Student: An exposed phenylalanine stands out on this site, an oily ring on a surface rich in acidic side chains. It belongs to a bacterial DUF1018 domain-containing protein.

The target sequence is: MRLGFRLKHHFFSAFRELFVHHHGSLEFRAKIFALLIAANEEATVENYVLIKNIGLKLYKDDTDRANLLMLSSKELVKKVKENNGLDIDSLAFNIQKELKIVPRYAKKIDVDALREFLKYTYDNDTLAYQENILEFLQKIKDETLNQNKG

The starting minibinder is: DAFREIVRELLRLLRRYRRRISSSTSSDEIRRFFRYVRRFLYRSFKRSSSRMSSEELYQIQLIFRRLIRIIRRRRLNRRDIEEFIRFLESFLQ

Here is the predicted structure of the unmutated complex.
Amino acid sequence: MRLGFRLKHHFFSAFRELFVHHHGSLEFRAKIFALLIAANEEATVENYVLIKNIGLKLYKDDTDRANLLMLSSKELVKKVKENNGLDIDSLAFNIQKELKIVPRYAKKIDVDALREFLKYTYDNDTLAYQENILEFLQKIKDETLNQNKG
Amino acid sequence: DAFREIVRELLRLLRRYRRRISSSTSSDEIRRFFRYVRRFLYRSFKRSSSRMSSEELYQIQLIFRRLIRIIRRRRLNRRDIEEFIRFLESFLQ
């Protein structure tokens, strides 16, 4: 019985680390979506439908994980819009810092896919801001990947 | 550096405009000026973005964010121009 407890404990510990890894990755992606969407004060439901569709492709039609990605992104946008201790500039800074801690997350930044969100932005001031966000995301991705290859 | 040159150009535009406005300058006229500043910033960043670091692009984000907040205020006056000038000056310290 003591051997069974040790094996069970090792299994739970390994499972917990894998679970944290998956949640960390999903939360990182949610921050990226939230940064782009929160830049648009007039963002509509189409933005979240697009996240859901991206999630279905990423997670091989795992609807629960795709929904979690969409809902996590929506919650972050809500926090930014409600001024609940998170502003959009802090979100961008936190993404930057997270890549320094977990450089492998750079591969999760897909600027071409993110550009699809701009199709639902109709204000030219917001479009200019979102274009800068996309350039920033591409640059931190490239800088991070270049440092890791060296 | 490209970022600091953009900030200096923005400051030149704002200081020149500040000298031309009066108490009769309308809120809508000032808003149009800030949209001109936004267009100038966009063109400048697009011209230089390949040469900018991620930190410089982050700083441009801060400027865009502030510009959009100002443009969306219900009423604009001289204080908004002074506020934005002080904000831009903080990047050159």

How do they meet?

Tutor: Every structure and binding change here comes from computation, with nothing measured at the bench. That ring is the target's Phe136, which lines a hydrophobic strip with Tyr129 and Ile133. The binder's third helix lies along the strip, while its second faces the target's Asp125, Glu131 and Glu135. The loop between them reaches the target's Lys139.

Student: Is this binder improved by Ser48→Gly?

Tutor: It appears not; predicted binding worsens sharply, so the starting design remains the running best. Neither residue at this second-helix position keeps steady contact with the target, and the small shifts elsewhere hardly explain the drop. Glycine's flexibility may destabilize the helix.

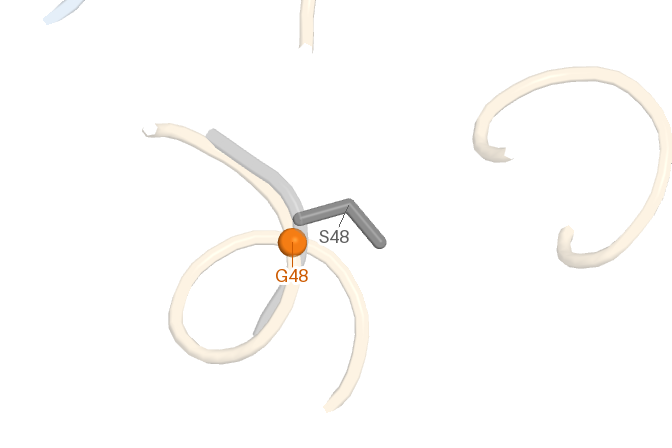
Ser48→Gly, with no target residue close enough to draw; close-ups show old side chains in gray, new ones in orange and target residues in blue. Throughout, dashed lines are the polar contacts of just the one model drawn; some don't hold up in repeat predictions, and the text doesn't count them.

Student: What's Phe64→Met likely to do to binding?

Tutor: Likely diminish it greatly, so phenylalanine stays. From the third helix, its ring rests against the target's Ala128, Tyr129 and Asn132. Methionine misses Asn132, and the binder's Leu57 loses its backbone hydrogen bond to that residue, though new bonds form elsewhere. A broad, rigid ring probably fills this spot better than a flexible chain.

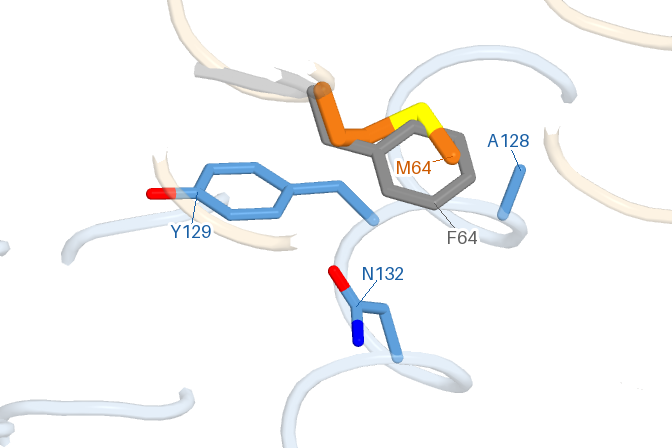
Phe64→Met beside the target's Ala128, Tyr129 and Asn132.

Student: Is Glu55→Lys/Leu57→Glu/Ile71→Leu likely to hurt the interaction?

Tutor: Yes, it likely hurts badly, and the candidate is dropped. The binder's Glu55 and Ile71 only graze the target, whereas Leu57 nestles against the target's Glu135, Phe136 and Lys139. The candidate has no reliable placement. Burying a negative charge beside Glu135 is the natural suspect, but the three mutations cannot be separated.

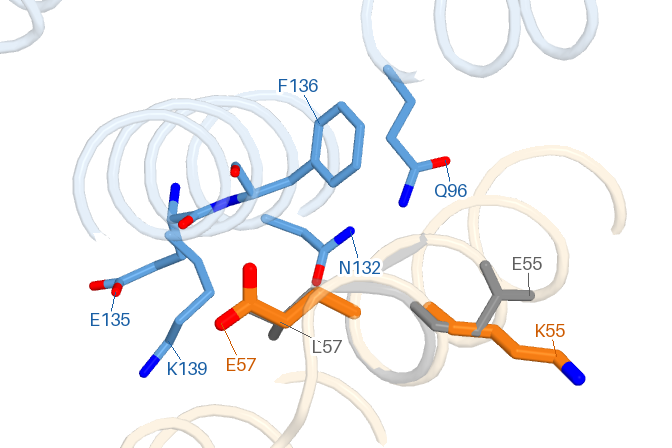
Leu57→Glu and Glu55→Lys, laid onto the earlier pose near the target's Gln96, Glu135, Phe136 and Lys139.

Student: Does Ser54→Asp improve the binder?

Tutor: It appears not; expected binding falls steeply, and serine stays. Near the start of the third helix, it tucks against the target's Lys139 and Ile140 and hydrogen-bonds to Glu143 through both backbone and side chain. With aspartate, the docking becomes uncertain. A carboxylate presumably repels Glu143 where the small hydroxyl could donate a bond.

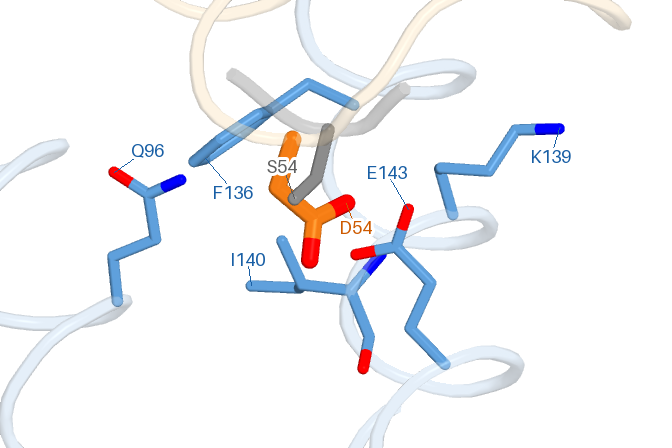
Ser54→Asp, laid onto the earlier pose by the target's Lys139, Ile140 and Glu143.

Student: What's Ser49→Ala/Tyr58→Phe likely to do?

Tutor: Likely enhance binding, making this candidate the running best. In the second helix, Ser49 only brushes the target, while alanine settles against the target's Glu135. In the third, Phe58 gives up tyrosine's hydrogen bond to the target's Asp89 backbone and its contact with Phe93, but keeps Ala92 and Phe136. Alanine favors helices, and a plain ring suits oily neighbors, so either could be responsible.

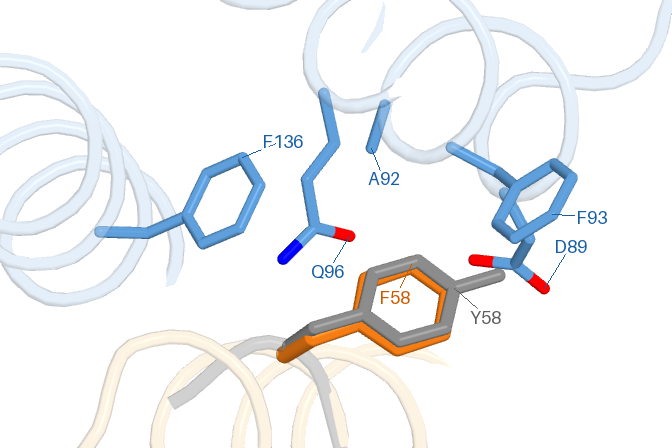
Tyr58→Phe among the target's Asp89, Ala92, Phe93 and Phe136.

Student: Would Phe45→Met hurt the interaction?

Tutor: No, it should actually help, and it joins the running best. The ring on the second helix lies across the target's Glu131, Asn132 and Glu135, and methionine keeps Asn132 and Glu135. Meanwhile, the binder's Ala49 gains a backbone hydrogen bond to the target's Lys139, and binder residues Arg38 and Ile71 pick up packing. A slimmer, pliable chain may let the helices seat more closely.

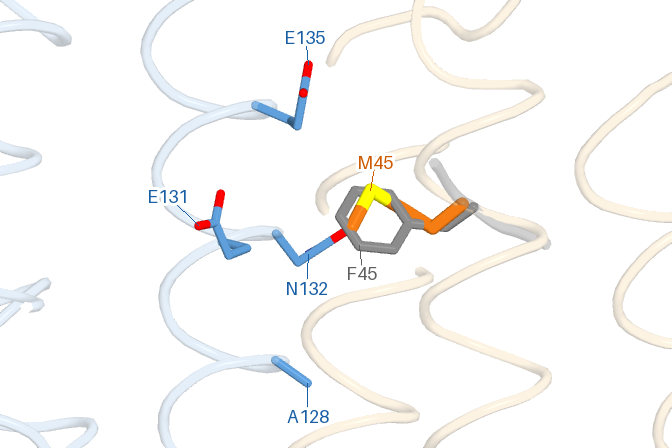
Phe45→Met facing the target's Glu131, Asn132 and Glu135.

Student: Is the binder improved by Arg35→Lys?

Tutor: It appears not; predicted binding hardly changes, so arginine stays. Both second-helix residues form a salt bridge with the target's Asp125, although lysine loses arginine's packing there. Either positive side chain seems adequate.

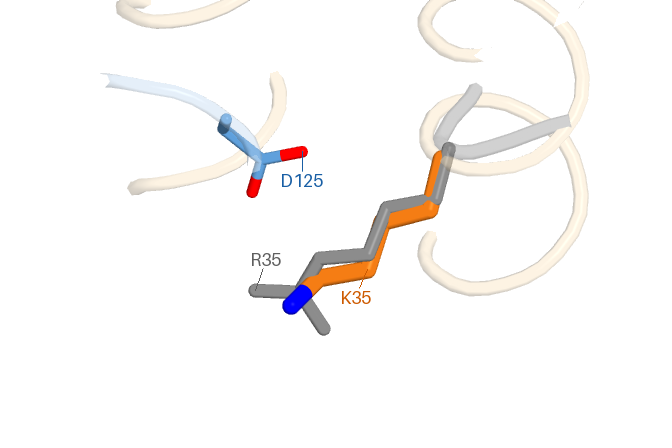
Arg35→Lys next to the target's Asp125.

Student: What would Lys46→Leu/Ala49→Glu do to binding?

Tutor: Likely weaken it severely, so neither is kept. The binder's Lys46 forms salt bridges with the target's Glu131 and Glu135, and Ala49 sits against Glu135. No dependable complex emerges for the candidate. Removing a positive charge and adding a negative one plausibly makes the second helix repel this acidic patch.

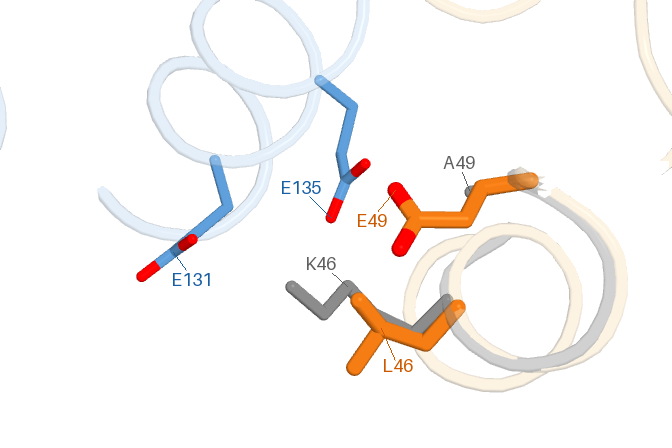
Lys46→Leu and Ala49→Glu, laid onto the earlier pose opposite the target's Glu131 and Glu135.

Student: Is Arg35→Tyr/Tyr42→Leu/Ile71→Trp likely to harm binding?

Tutor: Yes, it likely does great harm, and the running best stands. The binder's Arg35 and Ile71 flank the target's Asp125, while Tyr42, on the second helix, covers the target's Ala128 and Glu131. The candidate's position is too uncertain to read new contacts. Lost charge pairing, a missing ring or crowding by tryptophan could each contribute.

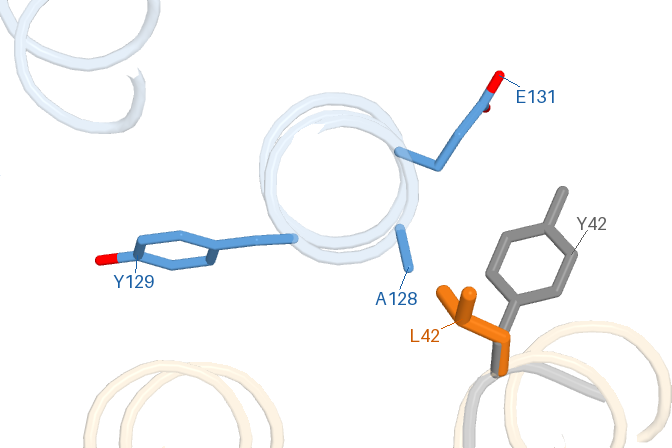
Tyr42→Leu, laid onto the earlier pose near the target's Ala128, Tyr129 and Glu131.

Student: Is Ser22→Thr an improvement?

Tutor: It appears not; computed binding is about the same, and serine stays. This binder loop position has no lasting contact with the target before or after, so the extra methyl probably has nothing to grip.

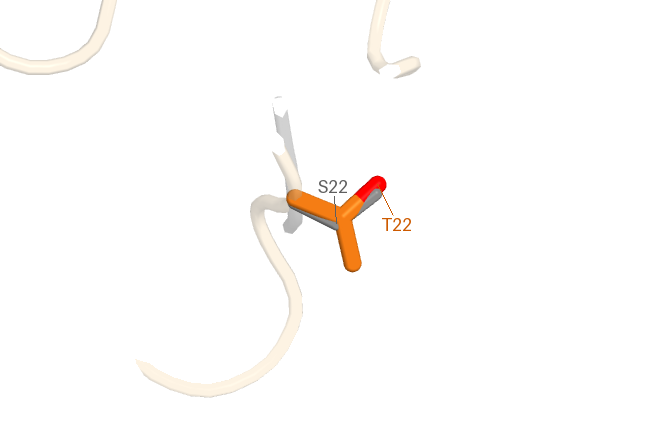
Ser22→Thr, with no target residue near enough to show.

Student: What's the likely effect of Met52→Asp/Ser54→Ile/Gln61→Thr?

Tutor: Likely a large loss of binding, so none carries forward. The binder's Met52 bonds to the target's Lys139 through its loop backbone, Ser54 bonds to Glu143, and Gln61 lies on Tyr129, Ile133 and Phe136. The candidate finds no convincing fit. Isoleucine, like aspartate earlier, lacks serine's hydroxyl, and threonine may be too short to span the strip, but no single cause is isolated.

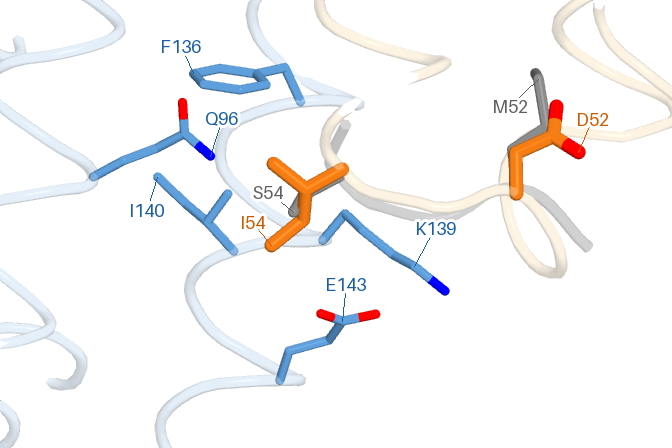
Ser54→Ile and Met52→Asp near the target's Phe136, Lys139, Ile140 and Glu143.

Student: Does Tyr42→Ala/Ile60→Val hurt the interaction?

Tutor: Yes, it likely hurts a great deal, and both are discarded. Valine on the third helix still touches the target's Asn132, as isoleucine does. Alanine, however, loses tyrosine's hold on the target's Ala128 and Glu131, and the binder's neighboring Met45 pulls away from Asn132 and Glu135. That points toward the missing ring, without clearing valine.

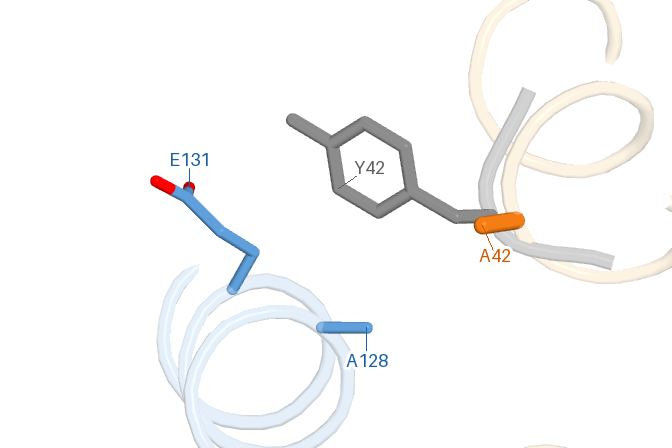
Tyr42→Ala across from the target's Ala128 and Glu131.

Student: Is the binder improved by Met45→Lys/Arg65→Lys?

Tutor: It appears not; modelled binding is far worse, so both residues stay. The binder's Met45 leans on the target's Asn132 and Glu135. Its Arg65, on the third helix, lies against the target's Ile88 and Tyr129 and pairs with Asp89. The candidate cannot be placed with confidence. Lysine may be too polar for the packed position 45, or lack arginine's reach at 65.

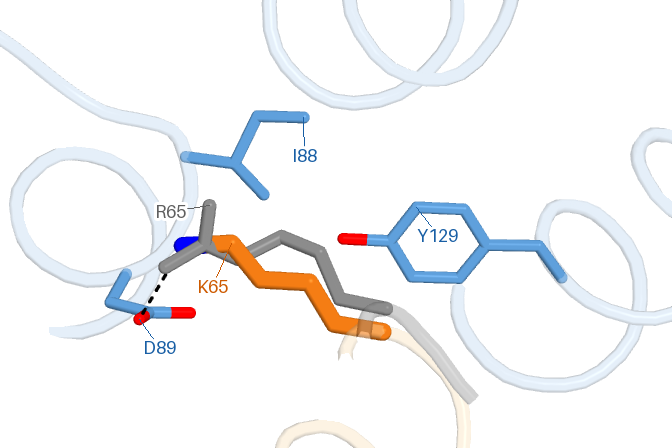
Arg65→Lys beside the target's Ile88, Asp89 and Tyr129.

Student: What's Tyr42→Asp/Ile60→Thr/Ile71→Glu likely to do?

Tutor: Likely diminish binding drastically, leaving the running best unchanged. The original binder residues cover the target's Ala128 and Glu131, Asn132, and Asp125, respectively, while the replacements yield no trustworthy arrangement. They trade packing surface for polar groups, and the new acids would probably clash in charge with Glu131 and Asp125.

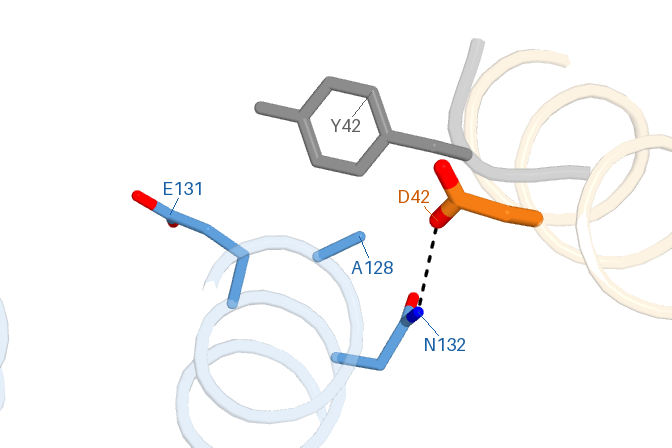
Tyr42→Asp near the target's Ala128, Glu131 and Asn132.

Student: Is Ser23→Pro likely to hurt?

Tutor: No, the interaction probably stays the same, and the mutation is not adopted. Neither residue engages the target, and this binder loop apparently accommodates proline's rigid backbone.

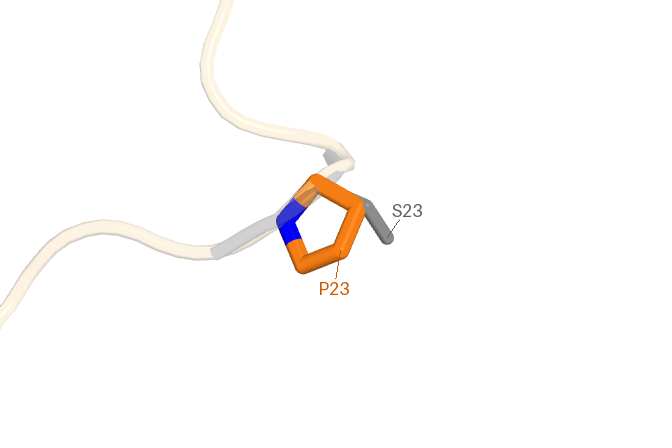
Ser23→Pro, with no target residue within drawing range.

Student: Does Arg38→Val/Gln61→Met/Ile68→Leu improve the binder?

Tutor: It appears so; predicted binding strengthens, and this candidate becomes the running best. Valine on the second helix still touches the target's Asp125, but gives up arginine's salt bridge there and its contacts with Asn124 and Ala128. On the third helix, Met61 meets the target's Tyr129, Ile133 and Phe136 just as glutamine does, with a nonpolar chain that should suit them better. Leu68 keeps the target's Asp125 and Tyr129 and adds Thr126. Better hydrophobic packing may outweigh the lost bridge, though the credit belongs to the set.

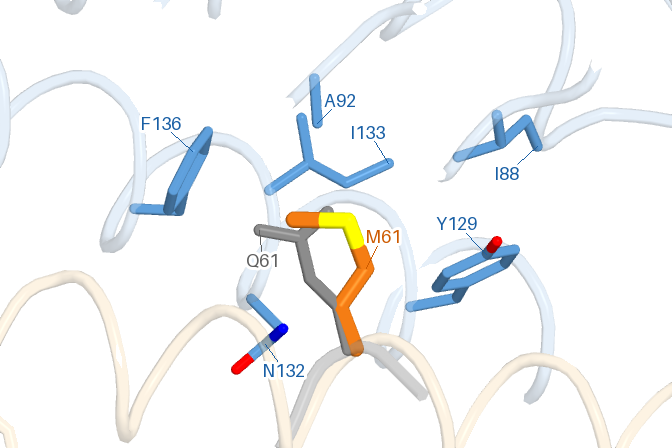
Gln61→Met against the target's Tyr129, Ile133 and Phe136.

Student: What's Leu57→Phe likely to do to binding?

Tutor: Likely nothing much, so leucine stays. Phenylalanine keeps the backbone hydrogen bond to the target's Asn132 and the packing against Glu135, Phe136 and Lys139. The binder's Arg65 gains a salt bridge to the target's Asp87, while its Ala49 and Ser50 lose their backbone bonds to Lys139. These shifts may cancel out.

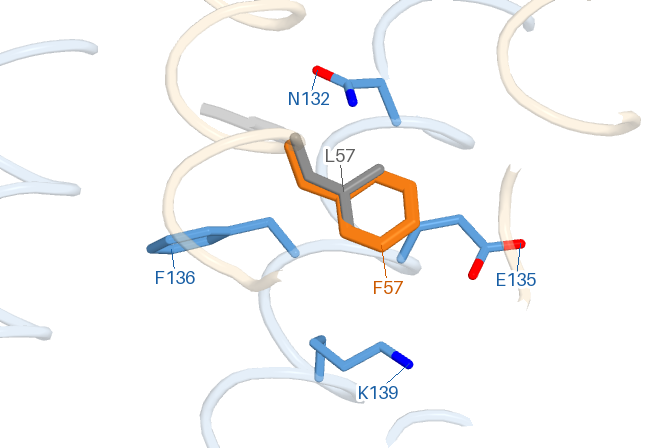
Leu57→Phe amid the target's Asn132, Glu135, Phe136 and Lys139.

Student: Would Val38→Phe/Ala49→Arg hurt the interaction?

Tutor: Yes, it likely hurts considerably, and neither is retained. Locally both look attractive: the binder's Phe38 adds contact with the target's Ala128, and Arg49 adds a salt bridge to Glu135. Yet the binder's Phe64 loses Ala128, and Ser50 loses its bond to the target's Lys139. The larger side chains may disturb the seating, but the contacts do not fully explain so large a decline.

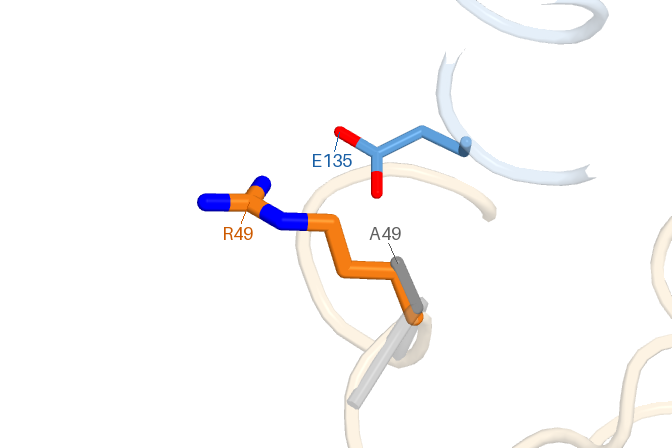
Ala49→Arg beside the target's Glu135.

Student: Which design comes out best overall?

Tutor: The one carrying Arg38→Val/Phe45→Met/Ser49→Ala/Tyr58→Phe/Gln61→Met/Ile68→Leu. It is predicted to bind far better than the starting design, with a confidently modelled interface.

Its sequence is: DAFREIVRELLRLLRRYRRRISSSTSSDEIRRFFRYVVRFLYRSMKRSASRMSSEELFQIMLIFRRLLRIIRRRRLNRRDIEEFIRFLESFLQ

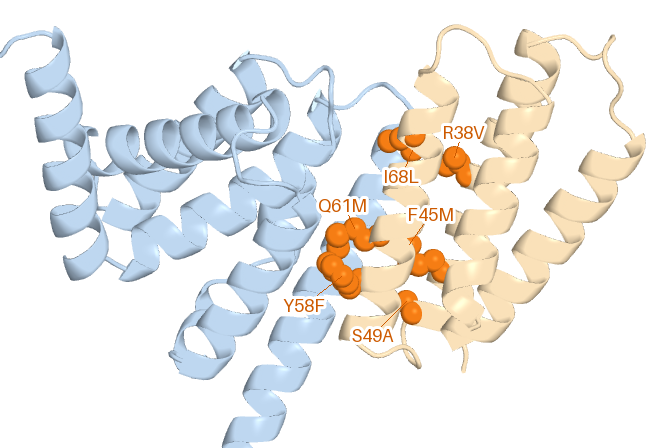
The final complex, with the target pale blue, the binder pale orange and side chains that differ from the start as orange spheres.

Student: So what does this target want from a binder?

Tutor: The predictions favor a nonpolar third-helix face over the target's Tyr129, Ile133 and Phe136. On the binder, that means an aromatic ring at 64 and leucine or phenylalanine at 57, supported by Phe58, Met61 and Leu68, which each arrive alongside other mutations. On the second helix, they favor flexible methionine over phenylalanine at 45, a small residue at 49, and keeping Tyr42, whose replacements all fare poorly, though only in combinations.

Around that core, the favored design matches the target's acids: binder Arg35, for which lysine also serves, and Arg39 pair with Asp125, Lys46 with Glu135, and Arg65 with Asp89. The binder's small Ser54 donates hydrogen bonds to the target's Glu143, while the backbone just before it holds the target's Lys139.

The predictions argue against acids facing the target's acids, glycine at binder position 48, and giving up the rings at 42 or 64. They also warn against adding bulk just to make another contact, since even a new salt bridge can accompany weaker predicted binding.